# Editing a minibinder against 4a-hydroxytetrahydrobiopterin dehydratase

The target is 4a-hydroxytetrahydrobiopterin dehydratase from Cyanophyceae.

Target sequence: MVLANKANSSPEDIGANLTPDEIKDSLGVLTGWDLVDGHHLHKAWTFQDFSSALDWVSHAGAICEKQGHHADFKLGWGYAEAITYTHQSEGLTRADIALATELDSIEGVDMS

Starting binder: SYKIIFRYRGENGTSEELPIEVDSLFDLYEMMMNKEIDENGNPYYPITVTYKDGTVREVRLPTPPEEIEILSQ

Backbone model:
Amino acid sequence: MVLANKANSSPEDIGANLTPDEIKDSLGVLTGWDLVDGHHLHKAWTFQDFSSALDWVSHAGAICEKQGHHADFKLGWGYAEAITYTHQSEGLTRADIALATELDSIEGVDMS
Amino acid sequence: SYKIIFRYRGENGTSEELPIEVDSLFDLYEMMMNKEIDENGNPYYPITVTYKDGTVREVRLPTPPEEIEILSQ
């Protein structure tokens, strides 16, 4: 459905919090991302060691800079996690979805 | 820039934290990919930190941290 001017989503997609239905739809096309407390998206990746996890996070950081939207991360030996939400609105916006989508693309690049 | 918190597991469940700030996560990557050997033969990770006032310091981490938390600013 093309959102014109009557959709339940914001007419100004880059700054408005997503509705619960919009979040549900987005999670349906994202891979492995979870909604936590109705507040942020979270995903974890596993790796062989610490350096592989760190390498992934460095690429994730470049994506954040490119998009102008930044996740928080955690990493340790064999894992990395990303947490994204829009701090200004204390919720999820389309920027979070765009970031989550592109973070999913790193997995193929990092692994090859 | 990013606030970085290195966390180490304490013996009694306590954690030690070392907060630093980096301009990019690539800088963090480069710091943590280098393992070196000190004059006593002990391995360490040299972490070069540039503070907001321009001060540069080397911090030597004896092992990878249990967890690195990265907070965008």

Every structure and outcome here is a computed prediction, with no laboratory measurement behind it.

## Candidate 1

What does p.Glu69Leu/p.Ile70Glu/p.Ser72Ala do to the binder's C-terminal strand?

Result: The candidate scores far below the starting design, which stays as the template, the design that receives the next edits. In the template, Ile70 lies against target Phe73 and pairs with its backbone, Glu69 meets target Lys74, and Ser72 hydrogen-bonds to target Asp72. The edited binder cannot be placed reliably. A charge beside the phenylalanine ring is a plausible cause, though the edits are not separated.

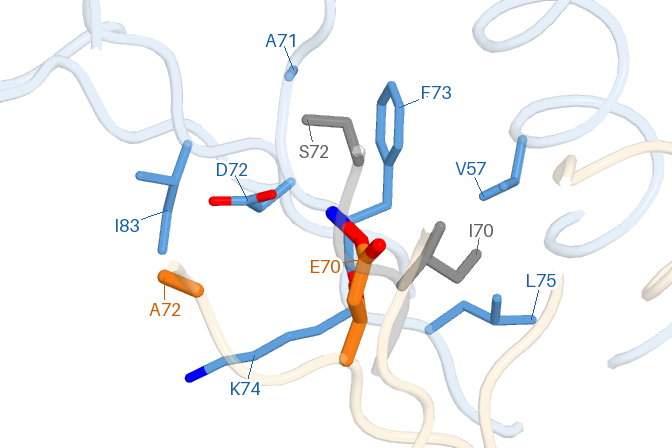
Edits p.Ile70Glu/p.Ser72Ala, with old side chains in gray, new ones in orange, and target residues including Asp72 and Phe73 in blue. Here and below, any dashes link polar atoms that lie close in one sampled model; the text goes by what most predictions agree on, which may be fewer bonds.

## Candidate 2

How does p.Leu28Ile/p.Ile68Lys/p.Glu69Arg, spanning the binder's helix and C-terminal strand, fare?

Result: Predicted binding is much weaker. The template's Leu28 touches target Leu54, while its Ile68 sits against target Phe50 and Leu75 and pairs with the latter's backbone. No dependable arrangement emerges after the edits. Lysine probably suits that oily patch poorly, and arginine at 69 may repel target Lys74.

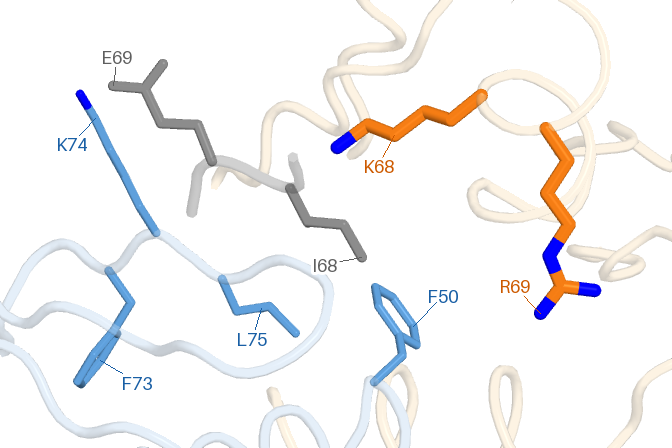
Edits p.Ile68Lys/p.Glu69Arg, overlaid on the template's pose, near target Phe50, Lys74 and Leu75.

## Candidate 3

What follows from p.Tyr2His/p.Glu67Gln, in the binder's first and last strands?

Result: The candidate scores about level with the template and is not adopted. Binder His2 still meets target His70 but lacks tyrosine's hydrogen bond to target Glu65. Binder Gln67 keeps its contacts with target Lys74 and Tyr79 while removing a negative charge near target Glu81. The binder also shifts, rearranging its helix contacts, so gains and losses may cancel.

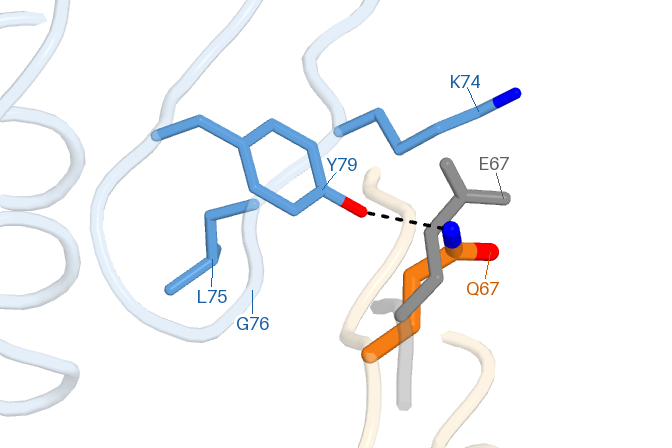
Edit p.Glu67Gln beside target Lys74 and Tyr79.

## Candidate 4

What happens with p.Leu18Ala/p.Phe26Asn/p.Met32Leu, in a binder loop and the helix?

Result: Predicted binding is stronger, and this candidate becomes the template. Binder Leu32 covers target Phe50 and Leu54, as methionine did. Position 26 only grazes target Ser58 either way, and loop position 18 has no lasting contact. The contacts do not explain the gain, although the less flexible leucine or the removal of oily groups at 18 and 26 could contribute.

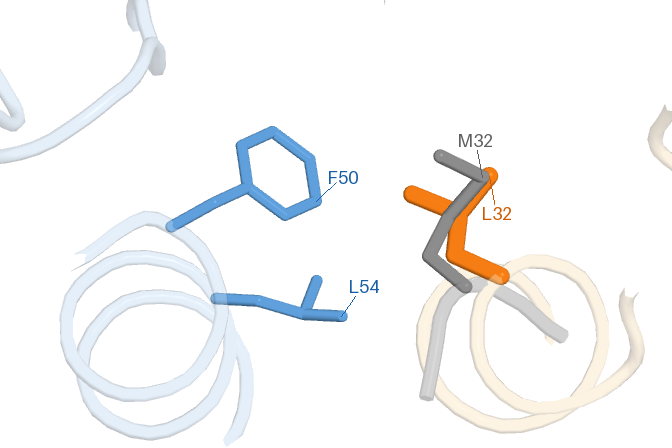
Edit p.Met32Leu beside target Phe50 and Leu54.

## Candidate 5

Where does p.Tyr2Asp/p.Leu32Tyr/p.Ser72Arg leave the design?

Result: It scores far below the new template. Binder Asp2 loses tyrosine's contacts with target Glu65 and His70, and binder Leu25 leaves target Phe73. Tyr32 still reaches target Phe50 and Leu54. Arg72 gives up a side-chain hydrogen bond to target Asp72 but gains a salt bridge to target Glu65 and a hydrogen bond to target His70. These new polar links apparently cannot offset the other changes.

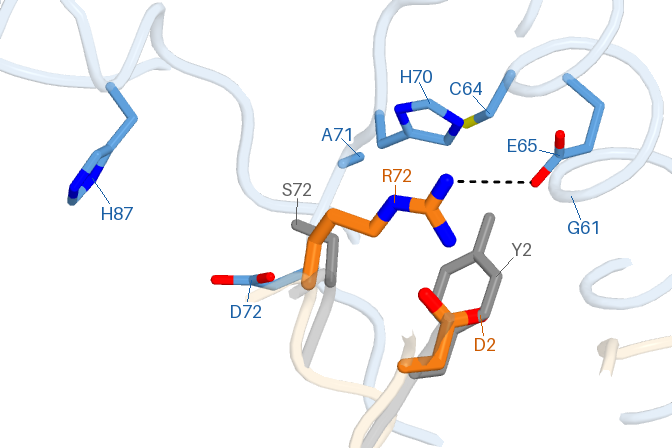
Edits p.Tyr2Asp/p.Ser72Arg near target Glu65, His70 and Asp72.

## Candidate 6

What comes of three adjacent strand edits, p.Glu69Lys/p.Ile70Trp/p.Leu71Gln?

Result: Predicted binding weakens sharply. In the template, these positions rest on target Lys74, Phe73 and Asp72 respectively, whereas the candidate has no trustworthy placement. Tryptophan may be too bulky to let the strands pair, and the new lysine would face the like charge of target Lys74.

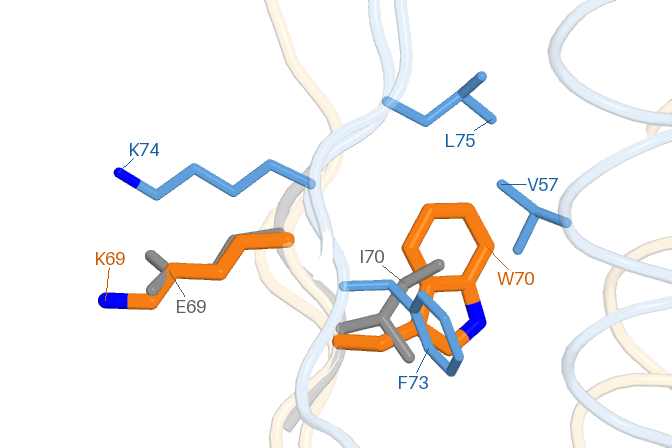
Edits p.Glu69Lys/p.Ile70Trp near target Val57, Phe73 and Lys74.

## Candidate 7

What is the effect of p.Thr63Val/p.Pro64Gly, in the loop before the binder's C-terminal strand?

Result: This candidate scores above the template and replaces it. Neither position holds a steady target contact in the template or the candidate, so contacts offer no explanation. Glycine allows backbone shapes that proline forbids and might help the following strand settle, but its effect cannot be separated from the valine's.

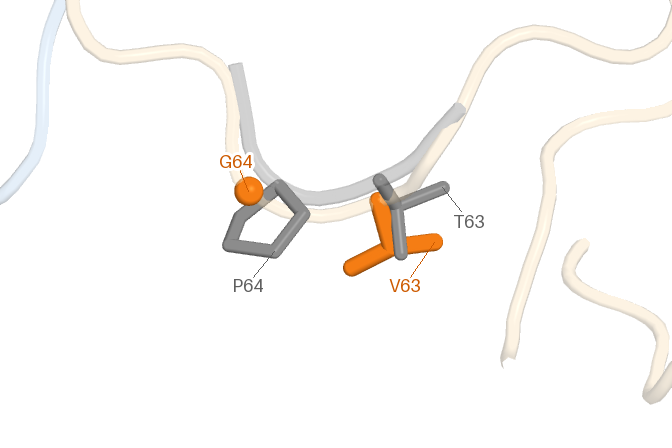
Edits p.Thr63Val/p.Pro64Gly, with no target residue near enough to draw.

## Candidate 8

How does p.Tyr2Glu/p.Tyr29Leu/p.Glu67Ser compare with the template?

Result: It scores far below. On the binder's helix, Tyr29 spans target Leu54 and Ser58, while the smaller leucine reaches only the serine. Binder Leu32 also loses target Phe50, and Ser67 drops the hydrogen bond to target Tyr79. Position 2 makes only glancing contact before and after. Thinner coverage of the target's hydrophobic surface may account for part of the decline.

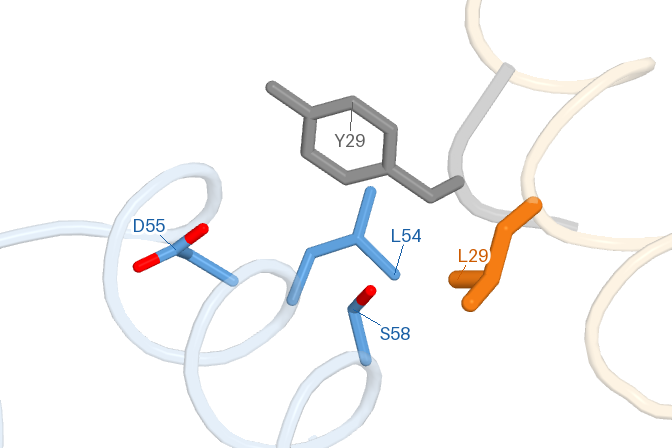
Edit p.Tyr29Leu beside target Leu54, Asp55 and Ser58.

## Candidate 9

What if two binder tyrosines become acidic, through p.Tyr2Glu/p.Tyr29Glu?

Result: Predicted binding is far weaker. Binder Glu2 sits near the like-charged target Glu65. Glu29 loses target Leu54 and merely brushes target Ser58, and binder Leu32 again parts from target Phe50. Repulsion and lost aromatic surface are both plausible causes, and this large drop occurs with binder Glu67 intact.

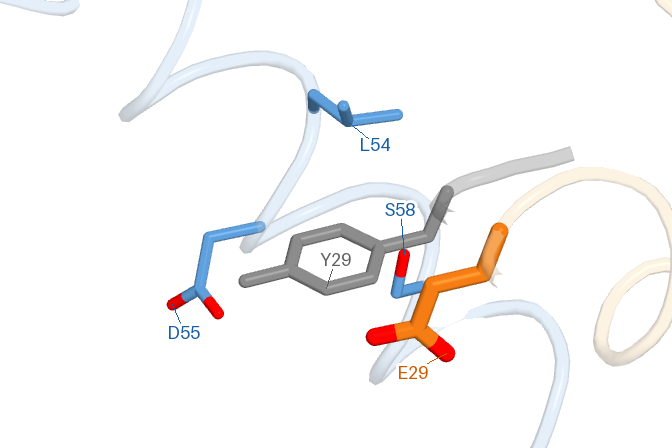
Edit p.Tyr29Glu beside target Leu54, Asp55 and Ser58.

## Candidate 10

What does p.Leu25Tyr/p.Ile68Thr change?

Result: The score falls far below the template's. Binder Tyr25 keeps leucine's contacts with target Gly61 and Phe73. Thr68, however, only skims target Phe50 and Leu75 and loses the backbone hydrogen bond to the latter. The binder shifts, and its Glu67 leaves target Lys74 and Tyr79. Threonine is probably too small and polar to anchor the strand.

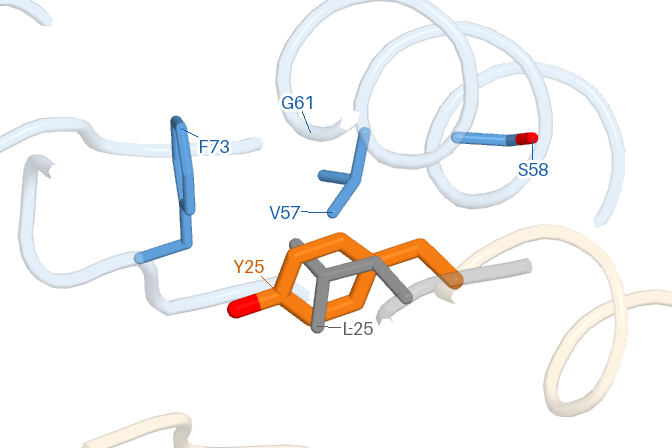
Edit p.Leu25Tyr near target Val57, Gly61 and Phe73.

## Candidate 11

How does the binder respond to p.Tyr51Lys/p.Val56Ile/p.Glu67Ser, each in a different strand?

Result: Predicted binding is essentially unchanged, and the template stays. Binder positions 51 and 56 have no stable target contact in either form. Ser67 still meets target Lys74 but lacks the hydrogen bond to target Tyr79. That bond seems dispensable here, perhaps because the repulsion from target Glu81 goes with it.

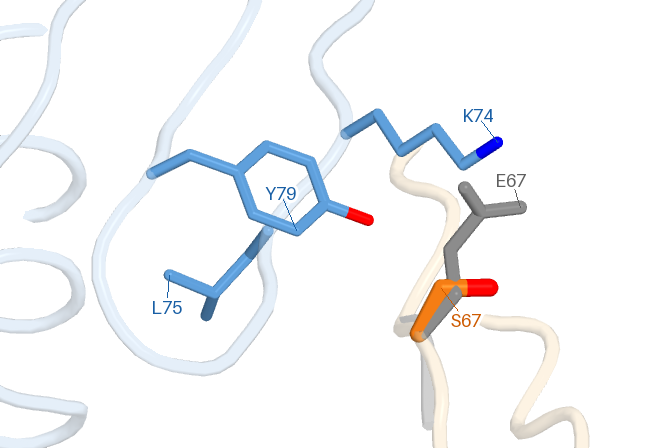
Edit p.Glu67Ser beside target Lys74, Leu75 and Tyr79.

## Candidate 12

What is the outcome of p.Tyr2Lys/p.Tyr29Glu/p.Ser72Ala?

Result: The candidate scores far below the template. Binder Lys2 gains a salt bridge to target Glu65 and a hydrogen bond to target His70. Glu29 hydrogen-bonds to target Ser58, but abandons target Leu54 and approaches the negative target Asp55. Ala72 keeps only its backbone bond to target Asp72. Since candidate 9 drops too, with the opposite charge at position 2, suspicion falls on the shared p.Tyr29Glu.

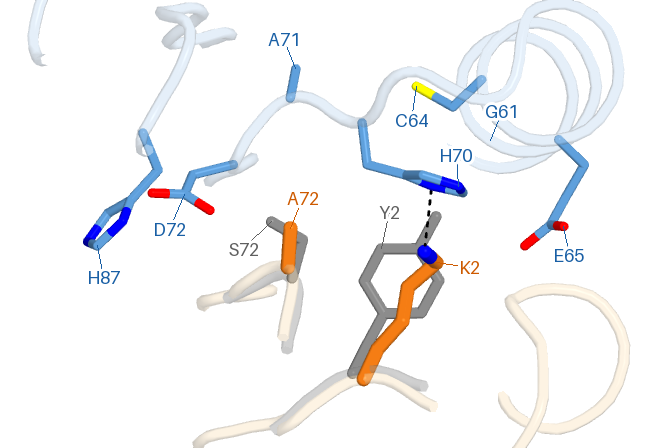
Edits p.Tyr2Lys/p.Ser72Ala near target Glu65, His70 and Asp72.

## Candidate 13

What do two histidines, p.Tyr2His/p.Leu71His, bring?

Result: Predicted binding is weaker. Binder position 2 remains marginal. His71 hardly reaches target Asp72, against which leucine rested, and binder Ser72 loses its side-chain hydrogen bond to that aspartate. Because p.Tyr2His is tolerated in candidate 3, position 71 is the likelier cause, though the template and accompanying edit differ there.

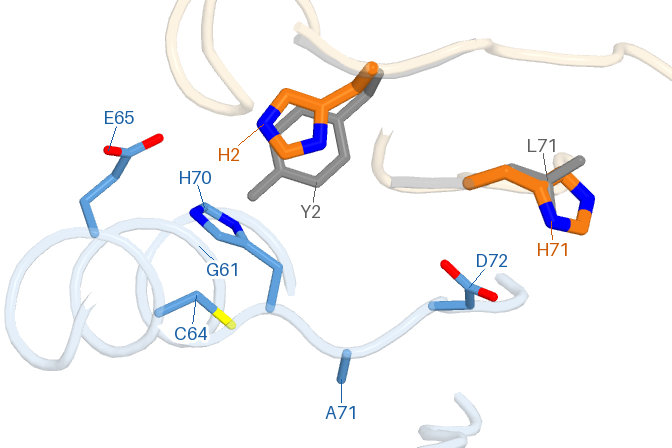
Edits p.Tyr2His/p.Leu71His near target Glu65, His70 and Asp72.

## Candidate 14

How does p.Leu25Tyr/p.Ile68Leu perform?

Result: It scores below the template. Binder Leu68 preserves the contacts with target Phe50 and Leu75, including the backbone pairing. Tyr25 adds a contact with target Val57, but binder Leu32 loses target Phe50, perhaps because the larger ring nudges the helix. Only position 68 distinguishes this from candidate 10, so the milder decline favors leucine over threonine there.

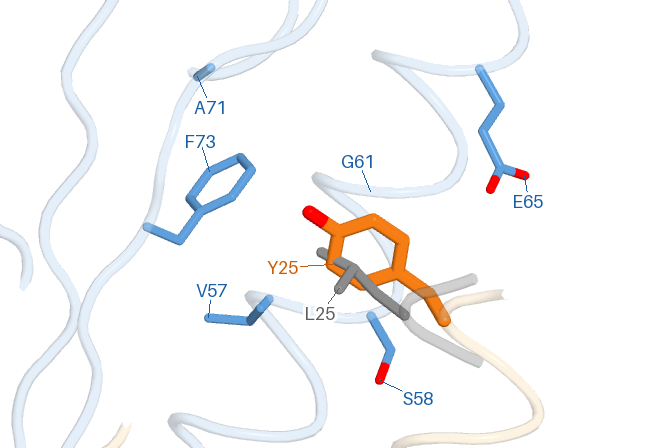
Edit p.Leu25Tyr among target Val57, Gly61, Glu65 and Phe73.

## Candidate 15

What happens when p.Tyr45Lys/p.Glu67Asp alters two binder strands?

Result: Predicted binding becomes much weaker. Binder Tyr45 lightly touches target Phe50, whereas lysine makes no lasting contact. The shorter Asp67 stays against target Lys74 but misses the hydrogen bond to target Tyr79. Candidate 11 loses that bond harmlessly, so the contacts do not explain a drop this large.

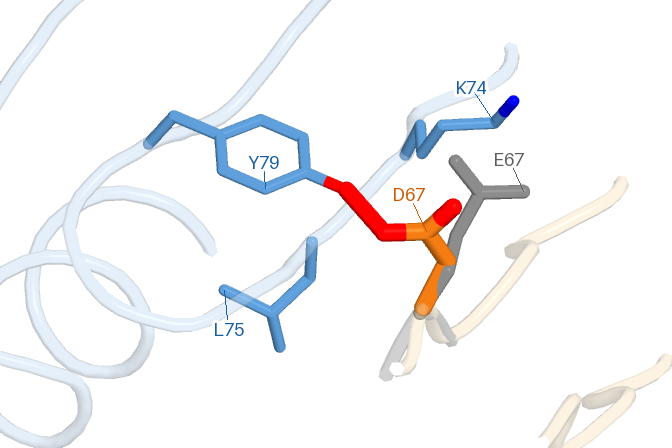
Edit p.Glu67Asp beside target Lys74, Leu75 and Tyr79.

## Candidate 16

Where does p.Ile68Leu/p.Glu69Ile/p.Ser72Tyr stand against the template?

Result: The two score about the same, and the template is kept. Binder Leu68 loses target Phe50 but stays paired with target Leu75, which binder Ile70 now also touches. Ile69 gives up target Lys74. Tyr72 leans on target His70 and retains the backbone bond to target Asp72. The strand seems tolerant here because its pairing and hydrophobic anchors survive.

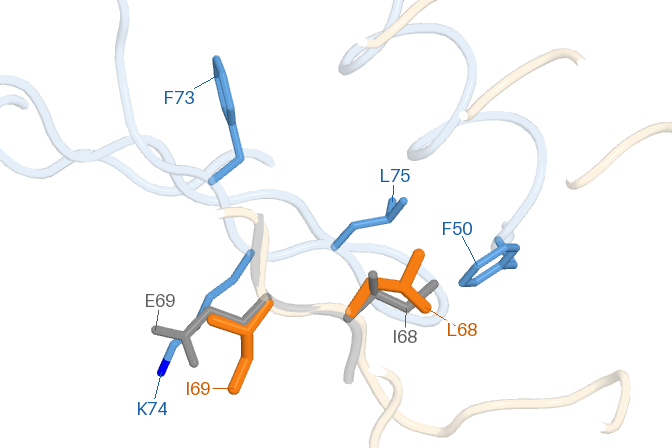
Edits p.Ile68Leu/p.Glu69Ile near target Phe50, Phe73, Lys74 and Leu75.

## Candidate 17

What does p.Asn26Tyr/p.Ile70Leu/p.Ser72Tyr yield?

Result: Predicted binding holds about steady, and the edits are not carried forward. Binder Leu70 reproduces isoleucine's backbone and side-chain contacts with target Phe73, as expected from their similar size and chemistry. Tyr72 again trades serine's side-chain hydrogen bond for contact with target His70, and Tyr26 finds no steady partner. Binder Tyr2 gains contacts with target His70, Ala71 and Phe73, without net benefit.

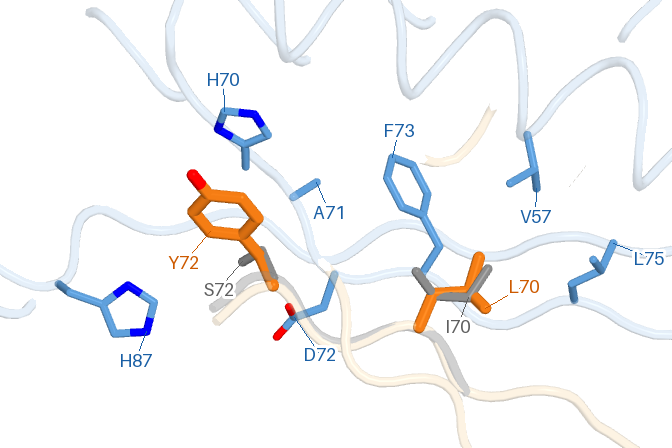
Edits p.Ile70Leu/p.Ser72Tyr near target His70, Asp72 and Phe73.

## Candidate 18

How does p.Asn26Leu/p.Ile68Gln/p.Ser72Val turn out?

Result: The candidate scores far below the template. Binder Gln68 loses the pairing with target Leu75, and Glu67 leaves target Lys74 and Tyr79. The binder moves so that Val72 pairs with target Phe73, previously the partner of binder Ile70. Leu26 has no firm contact. The strand appears to slide, plausibly because one anchor turns polar while a new hydrophobic residue appears farther along.

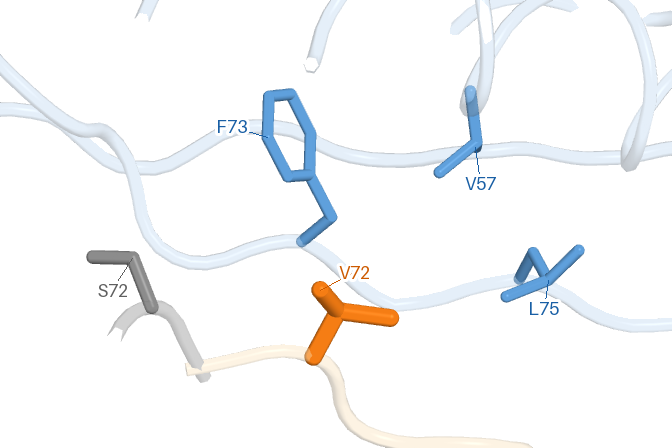
Edit p.Ser72Val, with the old binder overlaid on the new pose, near target Val57, Phe73 and Leu75.

## Which design scores highest overall?

Candidate 7 does. It carries p.Leu18Ala/p.Phe26Asn/p.Met32Leu from candidate 4 plus its own p.Thr63Val/p.Pro64Gly. It scores far above the starting design, and its interface is predicted with confidence.

Final binder: SYKIIFRYRGENGTSEEAPIEVDSLNDLYEMLMNKEIDENGNPYYPITVTYKDGTVREVRLPVGPEEIEILSQ

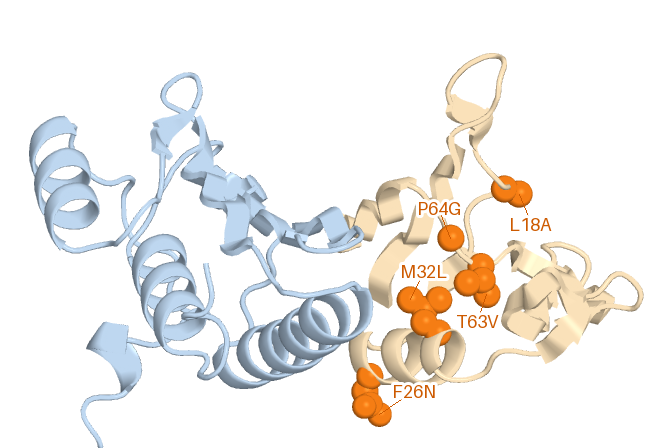
The whole final complex, with the target in pale blue, the binder in pale orange, and side chains that differ from the start as orange spheres.

## What does this target want from a binder?

The predictions favor a binder strand paired with target Phe73 and Leu75, beside a helix covering the neighboring hydrophobic surface. Every candidate combines edits, so preferences at single positions are inferences.

On the strand, binder positions 68 and 70 call for medium aliphatic side chains: isoleucine, with leucine tolerated. Lysine, threonine or glutamine at 68, and glutamate or tryptophan at 70, all accompany much weaker predicted binding. Leucine appears preferable to histidine at 71. There is more freedom at 67 (glutamate, glutamine or serine), 69 (glutamate or isoleucine) and 72 (serine or tyrosine).

On the helix, the predictions favor binder Leu25 against target Gly61 and Phe73, Tyr29 across target Leu54 and Ser58, and Leu32 on target Phe50 and Leu54. Every candidate that replaces Tyr29 or puts a charge at binder position 2 scores far below its template, although those edits usually occur together. The pair p.Tyr45Lys/p.Glu67Asp is also best avoided.

Overall, the predictions discourage trading hydrophobic coverage or strand pairing for new salt bridges. They favor keeping those anchors, with conservative edits at the interface and freer ones in the loops and at its rim.